Mutations in a minibinder against the KstR2 repressor

The starting design was a helical, 85-residue minibinder modeled against the HTH-type transcriptional repressor KstR2 from Burkholderiales. Structures and effects on binding were all computed, not measured.

Target sequence: MARTKSENFEDIRATILDVAASLFAKNGFRNTNIIDIGAACNASKSRMYHYFPSKEAMLAEMLSEHVGALVAIASDLVSAPLDPRARLRNFFLAHLKYYYEQRDRHTVLIEDVYHLPDDVRAQVKANEQKLVGFLCALLREINAQKFKDRQAATTHAMLMYGMLNWTYTWYQPTGRLSLETLADQATDMCLHGIV

Starting design: SDDGFTAEDFLKEIIKMLEKSGSKEAKELIKLLEDAIKSGDYDDFMDSVLEAARNNPDSFFYFAVFNGFQMFQRWGDDDDFFFFS

Backbone model:
């Protein structure tokens, strides 16, 4: 079956971004040029520029899509018809699953965000602030008295993202811990301070 | 800064989270946190927490503290909280 011209363009664009994410994650953003990405896609430099004007543009779209997808997922979860503790657990689980499924993009976000243009980096920060806001709102639903304190809410959020964001460096899906178990442990740590 | 949320304040909140635990790990981490608050030497604190994380590979809480504090420090003079800036 023939696809529409628009669908073929988007499929090729998505493939280029996936290849770029893999090369950026493996070699670093600075050490990867558009010609390297083109070679991995079997595309000329001229054809690459048809989709992206620069590797900085690839980085911008890649990281904006990554954080934007998390915001969309989290937005649906915080409004779900479940008790607040279950929504908090699902919030953590969704991050863990998405980070694992998009490991290359997540690696690039953590290691190369400073290469974004200022306006794009500000957009990424705004979306990260939405995520923190969702987390703090869930915490306040669970224990409003404790989490009205901004320092308590912020510290809990930083510890949770400190765990979530670097799980990709040590998590093995074939090991003893499932992502579901990690989400349960993260929830317990967040609410009860279990060490 | 508008909030006045300092590195010392951040460490004190972690101590509050840990005070209800009786575990060996919680007691050890509280000691590291208290030493850091007293000395103001956050580089030494980070080295000590990372060493504790390496010695306790089954406990991701040490890595959470290490990475969470590192993220907090990256925000420097900025009153807004950001993960990557």
């Amino acid at each position: 079956m023939a696809r529409t011209k628009s669908e073929n363009f988007e499929d090729i664009r998505a493939t280029i971004l996936d290849v770029a994410a893999s090369l950026f994650a493996k070699n670093g953003f600075r050490n990867t040029n558009i010609i390297d990405i083109g070679a991995a896609c079997n595309a000329s430099k001229s054809r690459m520029y048809h989709y992206f004007p620069s590797k900085e543009a690839m980085l911008a779209e890649m990281l904006s899509e990554h954080v934007g997808a998390l915001v969309a997922i989290a937005s649906d979860l915080v409004s779900a018809p479940l008790d607040p503790r279950a929504r908090l657990r699902n919030f953590f689980l969704a991050h863990l699953k998405y980070y694992y499924e998009q490991r290359d993009r997540h690696t690039v976000l953590i290691e190369d965000v400073y290469h974004l243009p200022d306006d794009v980096r500000a957009q990424v920060k705004a979306n990260e602030q939405k995520l923190v806001g969702f987390l703090c709102a869930l915490l306040r639903e669970i224990n409003a008295q404790k989490f009205k304190d901004r320092q308590a809410a912020t510290t809990h959020a930083m510890l949770m993202y400190g765990m979530l964001n670097w799980t990709y460096t040590w998590y093995q899906p074939t090991g003893r811990l499932s992502l579901e178990t990690l989400a349960d442990q993260a929830t317990d740590m967040c609410l009860h301070g279990i060490v | 800064s508008d909030d006045g949320f300092t590195a010392e304040d951040f460490l004190k909140e972690i101590i509050k989270m840990l005070e209800k635990s009786g575990s060996k790990e919680a007691k050890e981490l509280i000691k590291l946190l208290e030493d850091a608050i007293k000395s103001g030497d956050y580089d030494d604190f980070m080295d000590s927490v990372l060493e504790a994380a390496r010695n306790n590979p089954d406990s991701f809480f040490y890595f959470a503290v290490f990475n969470g504090f590192q993220m907090f420090q990256r925000w420097g003079d900025d009153d807004d909280f950001f993960f990557f800036s």

Binder helix 1 lay along the target's Gln151 to Leu159, with Glu13 close to the similarly charged Asp149. Helix 4 set Phe60, Phe61 and Ala64 against a hydrophobic surface around the target's Met163 and Met189, and Asn67 against Gly162 and Trp166. Phenylalanines in helix 5 covered the area around the target's Glu128. Residues numbered above 100 are always the target's. Each mutant was compared with the reference, the best design up to that point.

When F61A and F83R were modeled together, the complex was greatly stabilized. Phe61 in helix 4 had packed against Met189 and Val195, whereas alanine only grazed Ile194 and Val195. Phe83 in helix 5 had lain against Glu128, Val132, Met158 and Tyr161, whereas arginine merely brushed Arg150. The binder shifted, bringing Gln70 onto Trp166 and Met71 onto Asn165. Shedding two rings may have allowed a better overall fit, though neither mutation was tested alone. This mutant became the reference.

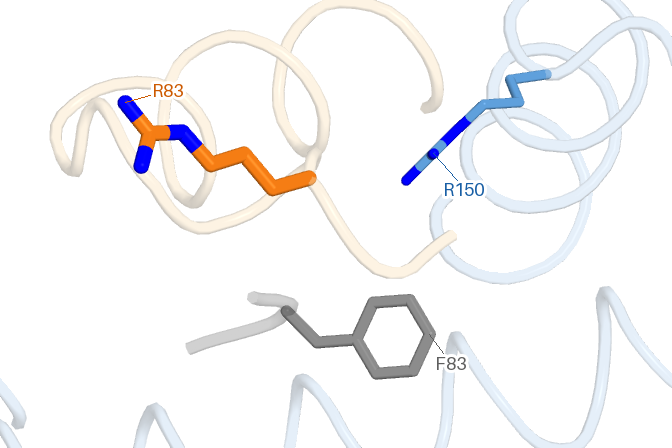
F83R near target Arg150, with the old binder laid onto the new pose; old side chains are gray, new ones orange and target residues blue. Only one of the repeated predictions is pictured each time, with dashes for its possible hydrogen bonds; a bond that most other predictions lack is treated as absent in the text.

Introduced into this reference, M17T, N67D, Q70L and D77W gave a much lower predicted affinity. Thr17 in helix 1 lost methionine's packing on His156 and Leu159. In helix 4, Asp67 put a charge against Trp166 and left Gly162, while Leu70 hardly reached Trp166. Loop residue Trp77 found Met158 but gave up aspartate's hydrogen bond to Tyr114 and salt bridge with Lys125. Any of these changes could have contributed.

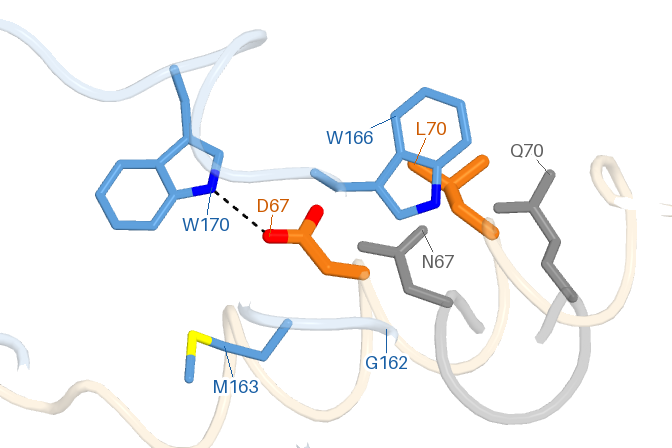
N67D and Q70L beside target Gly162, Met163, Trp166 and Trp170.

With E13M, S21R, A61M and D80A in place, predicted binding fell sharply, and the model could not place the binder reliably. Previously, Glu13 had packed on Gln151 and Thr155, Ser21 and Ala61 had skimmed Val195, and Asp80 had made a backbone hydrogen bond to Gln129. Larger side chains near Val195 may have crowded the fit, but there were no dependable new contacts to check.

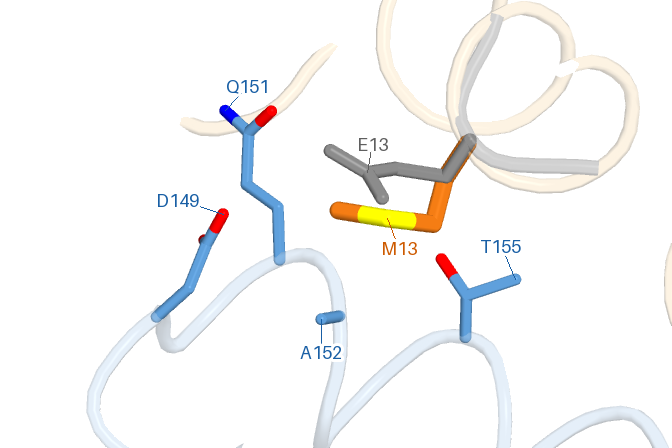
E13M laid onto the reference pose, near target Asp149, Gln151, Ala152 and Thr155.

The prediction for A26Y with D78Q was that binding went far down. Tyr26 in helix 2 packed on Val195 and hydrogen-bonded to its backbone, where alanine had made only slight contact. In the loop, however, Gln78 drew back from Lys125, and neighboring Asp77 lost its salt bridge. Weaker pairing with that lysine may have outweighed the tyrosine's gains.

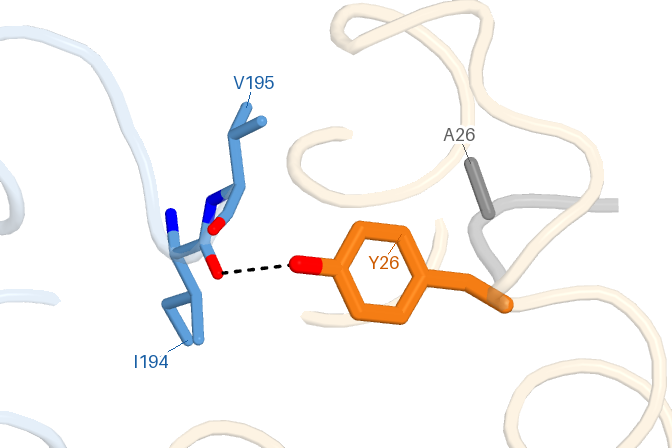
A26Y beside target Ile194 and Val195.

When S23R, N67I, F72H and S85N were modeled, the complex was severely destabilized and had no trustworthy arrangement. Ser23 and Phe72 had been marginal contacts, but Asn67 had packed on Gly162 and Trp166, and the terminal Ser85 had hydrogen-bonded to Arg140 and Thr154. The responsible mutation could not be identified.

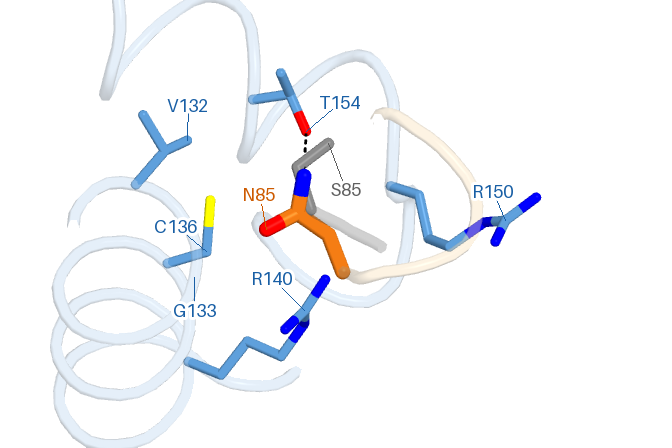
S85N with target Val132, Gly133, Cys136, Arg140, Arg150 and Thr154.

Introduced together, S59F and D77E badly compromised the predicted affinity. Loop position 59 went from no stable contact to a glancing one with Val195. Glu77 kept aspartate's charge but lost its bonds to Tyr114 and Lys125, and Arg74 lost a hydrogen bond to the Leu109 backbone. As with Trp77, this suggested that the site suited aspartate's short reach, and that charge alone was insufficient.

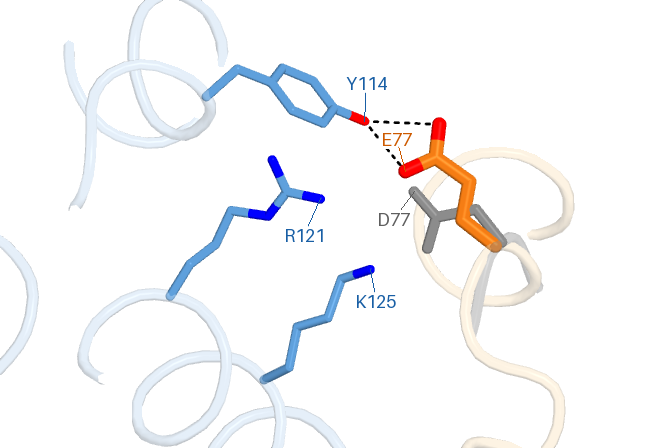
D77E near target Tyr114, Arg121 and Lys125.

With F5L and A61H in place, computed binding dropped steeply. Leu5, in the N-terminal loop, retained phenylalanine's contacts with Gln151 and Thr154. His61 only brushed Ile194, and Ala64 lost its packing there. These small changes did not explain so large a drop, although Phe, Met and His at position 61 had all now appeared in poorer designs than alanine.

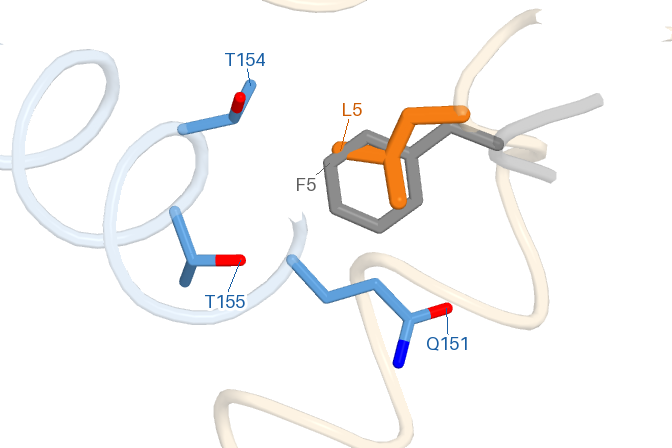
F5L against target Gln151, Thr154 and Thr155.

For E13A with S21N, predicted binding was about flat, and the reference was kept. Ala13 removed the negative charge near Asp149 and stayed on Thr155, but lost Gln151. Further along helix 1, Asn21 packed on Val195 more fully than serine had. Relief of repulsion and lost packing may have roughly canceled.

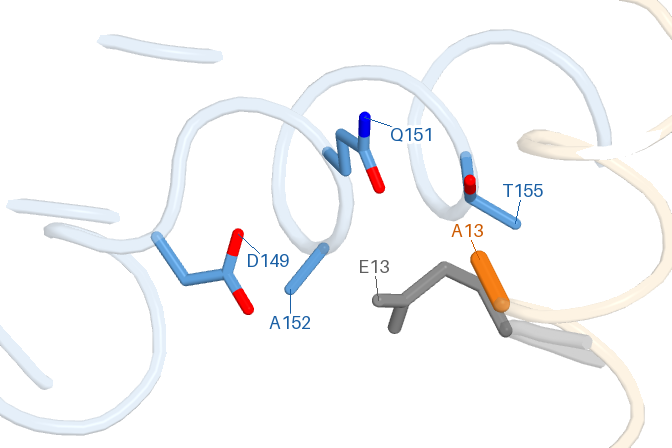
E13A near target Asp149, Gln151, Ala152 and Thr155.

When E13Y and D78N were modeled, the complex was strongly destabilized. Tyr13 also removed the charge, and reached His156 and Leu159, while Asn78 left Lys125 to hydrogen-bond with Tyr114. The binder moved, pulling Phe5 and Asp9 off Gln151. The bulky ring may have displaced helix 1, or losing the charge at 78 may have mattered, as suspected for Gln78.

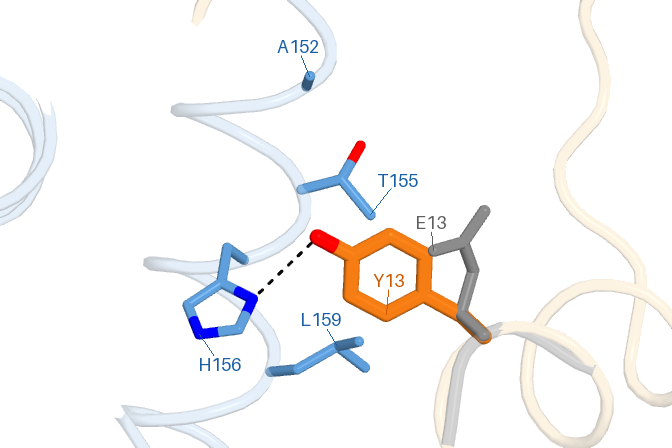
E13Y with target Ala152, Thr155, His156 and Leu159, the old binder laid onto the new pose.

Introduced as a pair, F5E and F81E gave a far weaker predicted affinity. Glu5 kept Gln151 but lost Thr154. Phe81 in helix 5 had covered Lys125, Glu128, Gln129 and Val132, whereas glutamate made no lasting contact. A carboxylate was probably a poor substitute for a ring beside greasy Val132 and acidic Glu128.

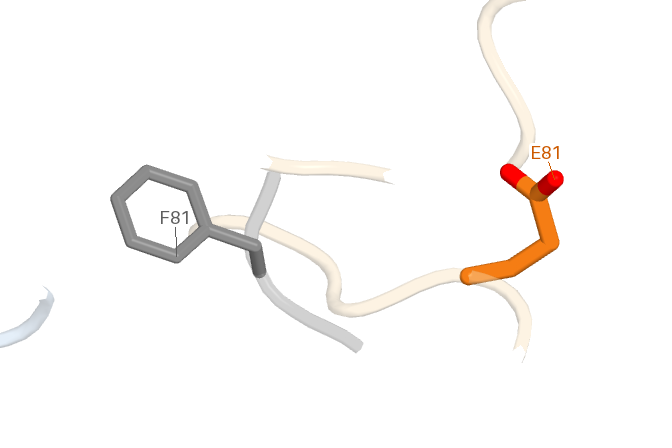
F81E, with the old binder laid onto the new pose and no target residue close enough to draw.

With F60Y and N67Y in place, predicted binding stayed roughly level, so neither was carried forward. Tyr60 kept phenylalanine's packing on Met189 and added a hydrogen bond to Gln185. Tyr67 met Gly162 and Trp166, just as asparagine had. Both helix 4 sites appeared to accommodate tyrosine without clear benefit.

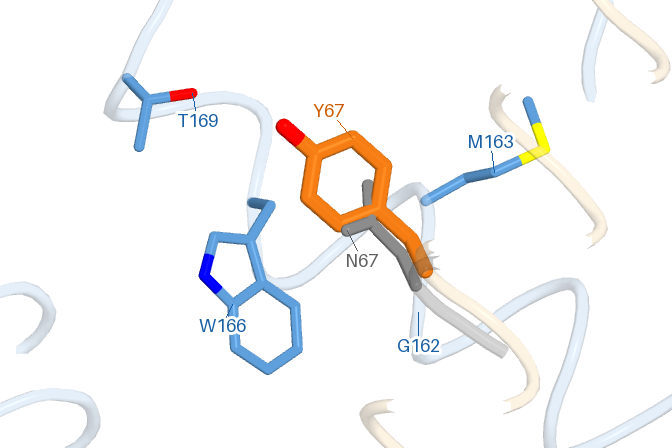
N67Y beside target Gly162, Met163, Trp166 and Thr169.

The prediction for E13Q with S85Q was that binding went up. Gln13 shed the charge near Asp149 but, unlike alanine, kept Gln151 and added Ala152. Gln85 gave up serine's hydrogen bond to Thr154, packed on Val132 and hydrogen-bonded to the Gly133 backbone, while its own backbone engaged Arg140 and Arg150. A neutral side chain of glutamate's size at 13 and a longer reach at 85 could both have helped. This mutant became the reference.

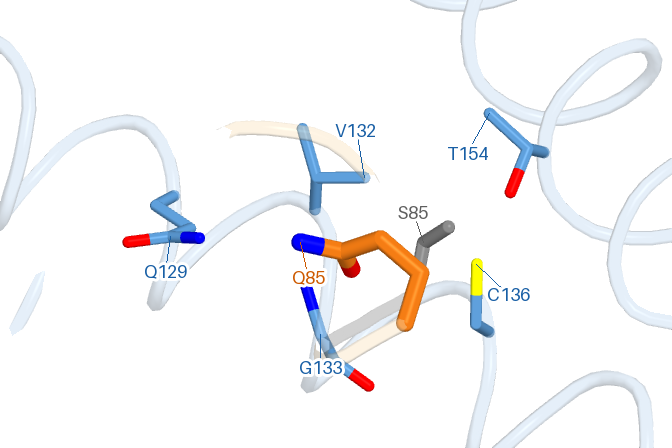
S85Q with target Gln129, Val132, Gly133, Cys136 and Thr154.

When M71Y and F84Q were modeled on that reference, the complex was destabilized. Position 84 stayed peripheral. In helix 4, Tyr71 traded methionine's contact with Asn165 for Val132, Met158 and a hydrogen bond to Glu128, while Trp75 lost Val132 and Met158. The tyrosine seemed to take the tryptophan's place, and new salt bridges from Arg74 and Asp78 did not make up the difference.

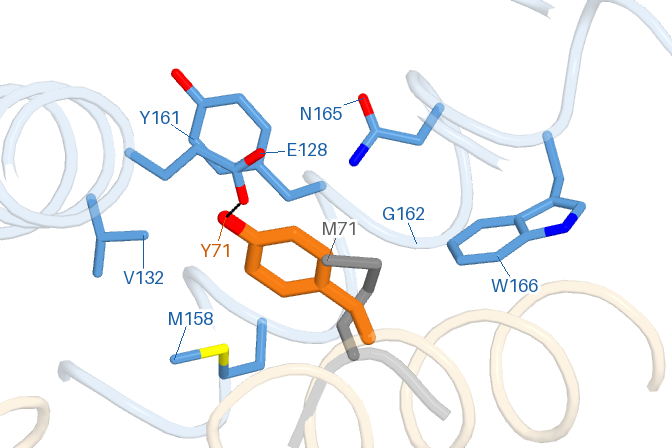
M71Y among target Glu128, Val132, Met158, Tyr161, Gly162, Asn165 and Trp166.

Introduced into the same reference, F10K and R74Q greatly reduced the predicted affinity and left no credible binding pose. Phe10 in helix 1 had packed on Thr155 and Met158, an uninviting surface for a charged lysine. Arg74 in helix 4 had packed on Ile110 and hydrogen-bonded to its backbone, perhaps beyond glutamine's reach. Either change might have been enough.

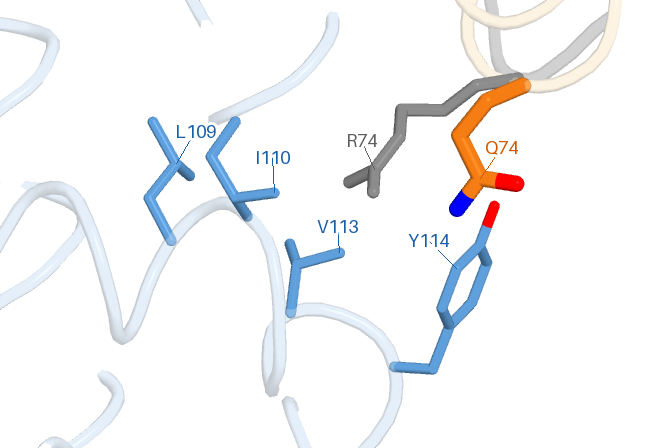
R74Q laid onto the reference pose, near target Leu109, Ile110, Val113 and Tyr114.

With L18A, F63G, N67M and F84W in place, predicted binding rose. Ala18 gave up leucine's packing on Ile194, which Met17 took over, and Phe10 and Ile14 settled onto Leu159. Gly63, replacing a ring with no stable target contact, lay just within reach of Gly162 and Trp166, and Trp84 remained peripheral. Met67 kept Gly162 and Trp166 and extended to Ile110, Asn165 and Tyr168. Its flexible, unbranched, nonpolar chain plausibly fitted better than Asn, Asp, Ile or Tyr, though its effect was not isolated. All four mutations were kept.

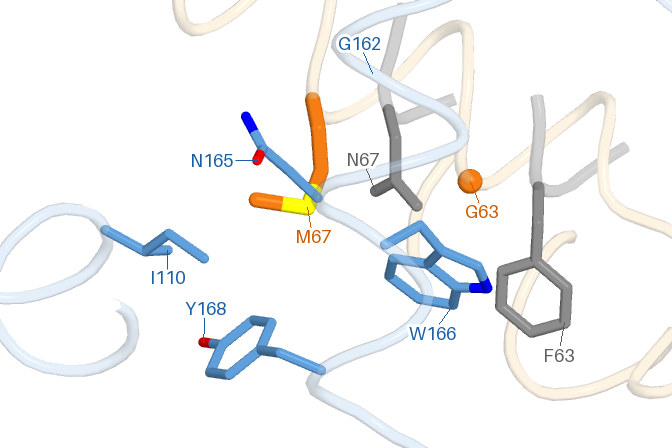
N67M and F63G with target Ile110, Gly162, Asn165, Trp166 and Tyr168.

That mutant was the best overall, with a confidently modeled interface and much stronger predicted binding than the start. It carried E13Q, L18A, F61A, F63G, N67M, F83R, F84W and S85Q.

Final design: SDDGFTAEDFLKQIIKMAEKSGSKEAKELIKLLEDAIKSGDYDDFMDSVLEAARNNPDSFAYGAVFMGFQMFQRWGDDDDFFRWQ

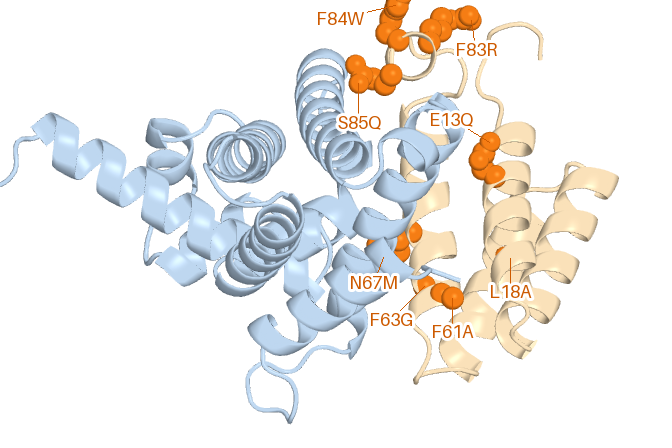
The final complex, with the target pale blue, the binder pale orange and side chains that differ from the start as orange spheres.

For this target, the predictions favored nonpolar coverage from Met158 to Trp170. The binder's Phe10, Ile14 and Met17 shared Leu159, Phe60 and Ala64 covered Met163, and Met67 lay against Gly162 and Trp166. Trp75 and Phe81 covered Val132, and Phe5 rested on Gln151 and Thr154. At the polar edges, the favored design had neutral glutamines at 13 and 85, Arg74 paired with Glu128, and an aspartate-rich loop facing Lys125, ultimately through Asp79.

Since mutations always came in groups, the cautions are inferences. The predictions favored avoiding bulk at 61, aromatic rings at 13 and 71, charges at 5, 10, 67 and 81, and replacement of Asp77 or Asp78. They also favored judging the fit of the whole binder, since added local contacts often accompanied a poorer result.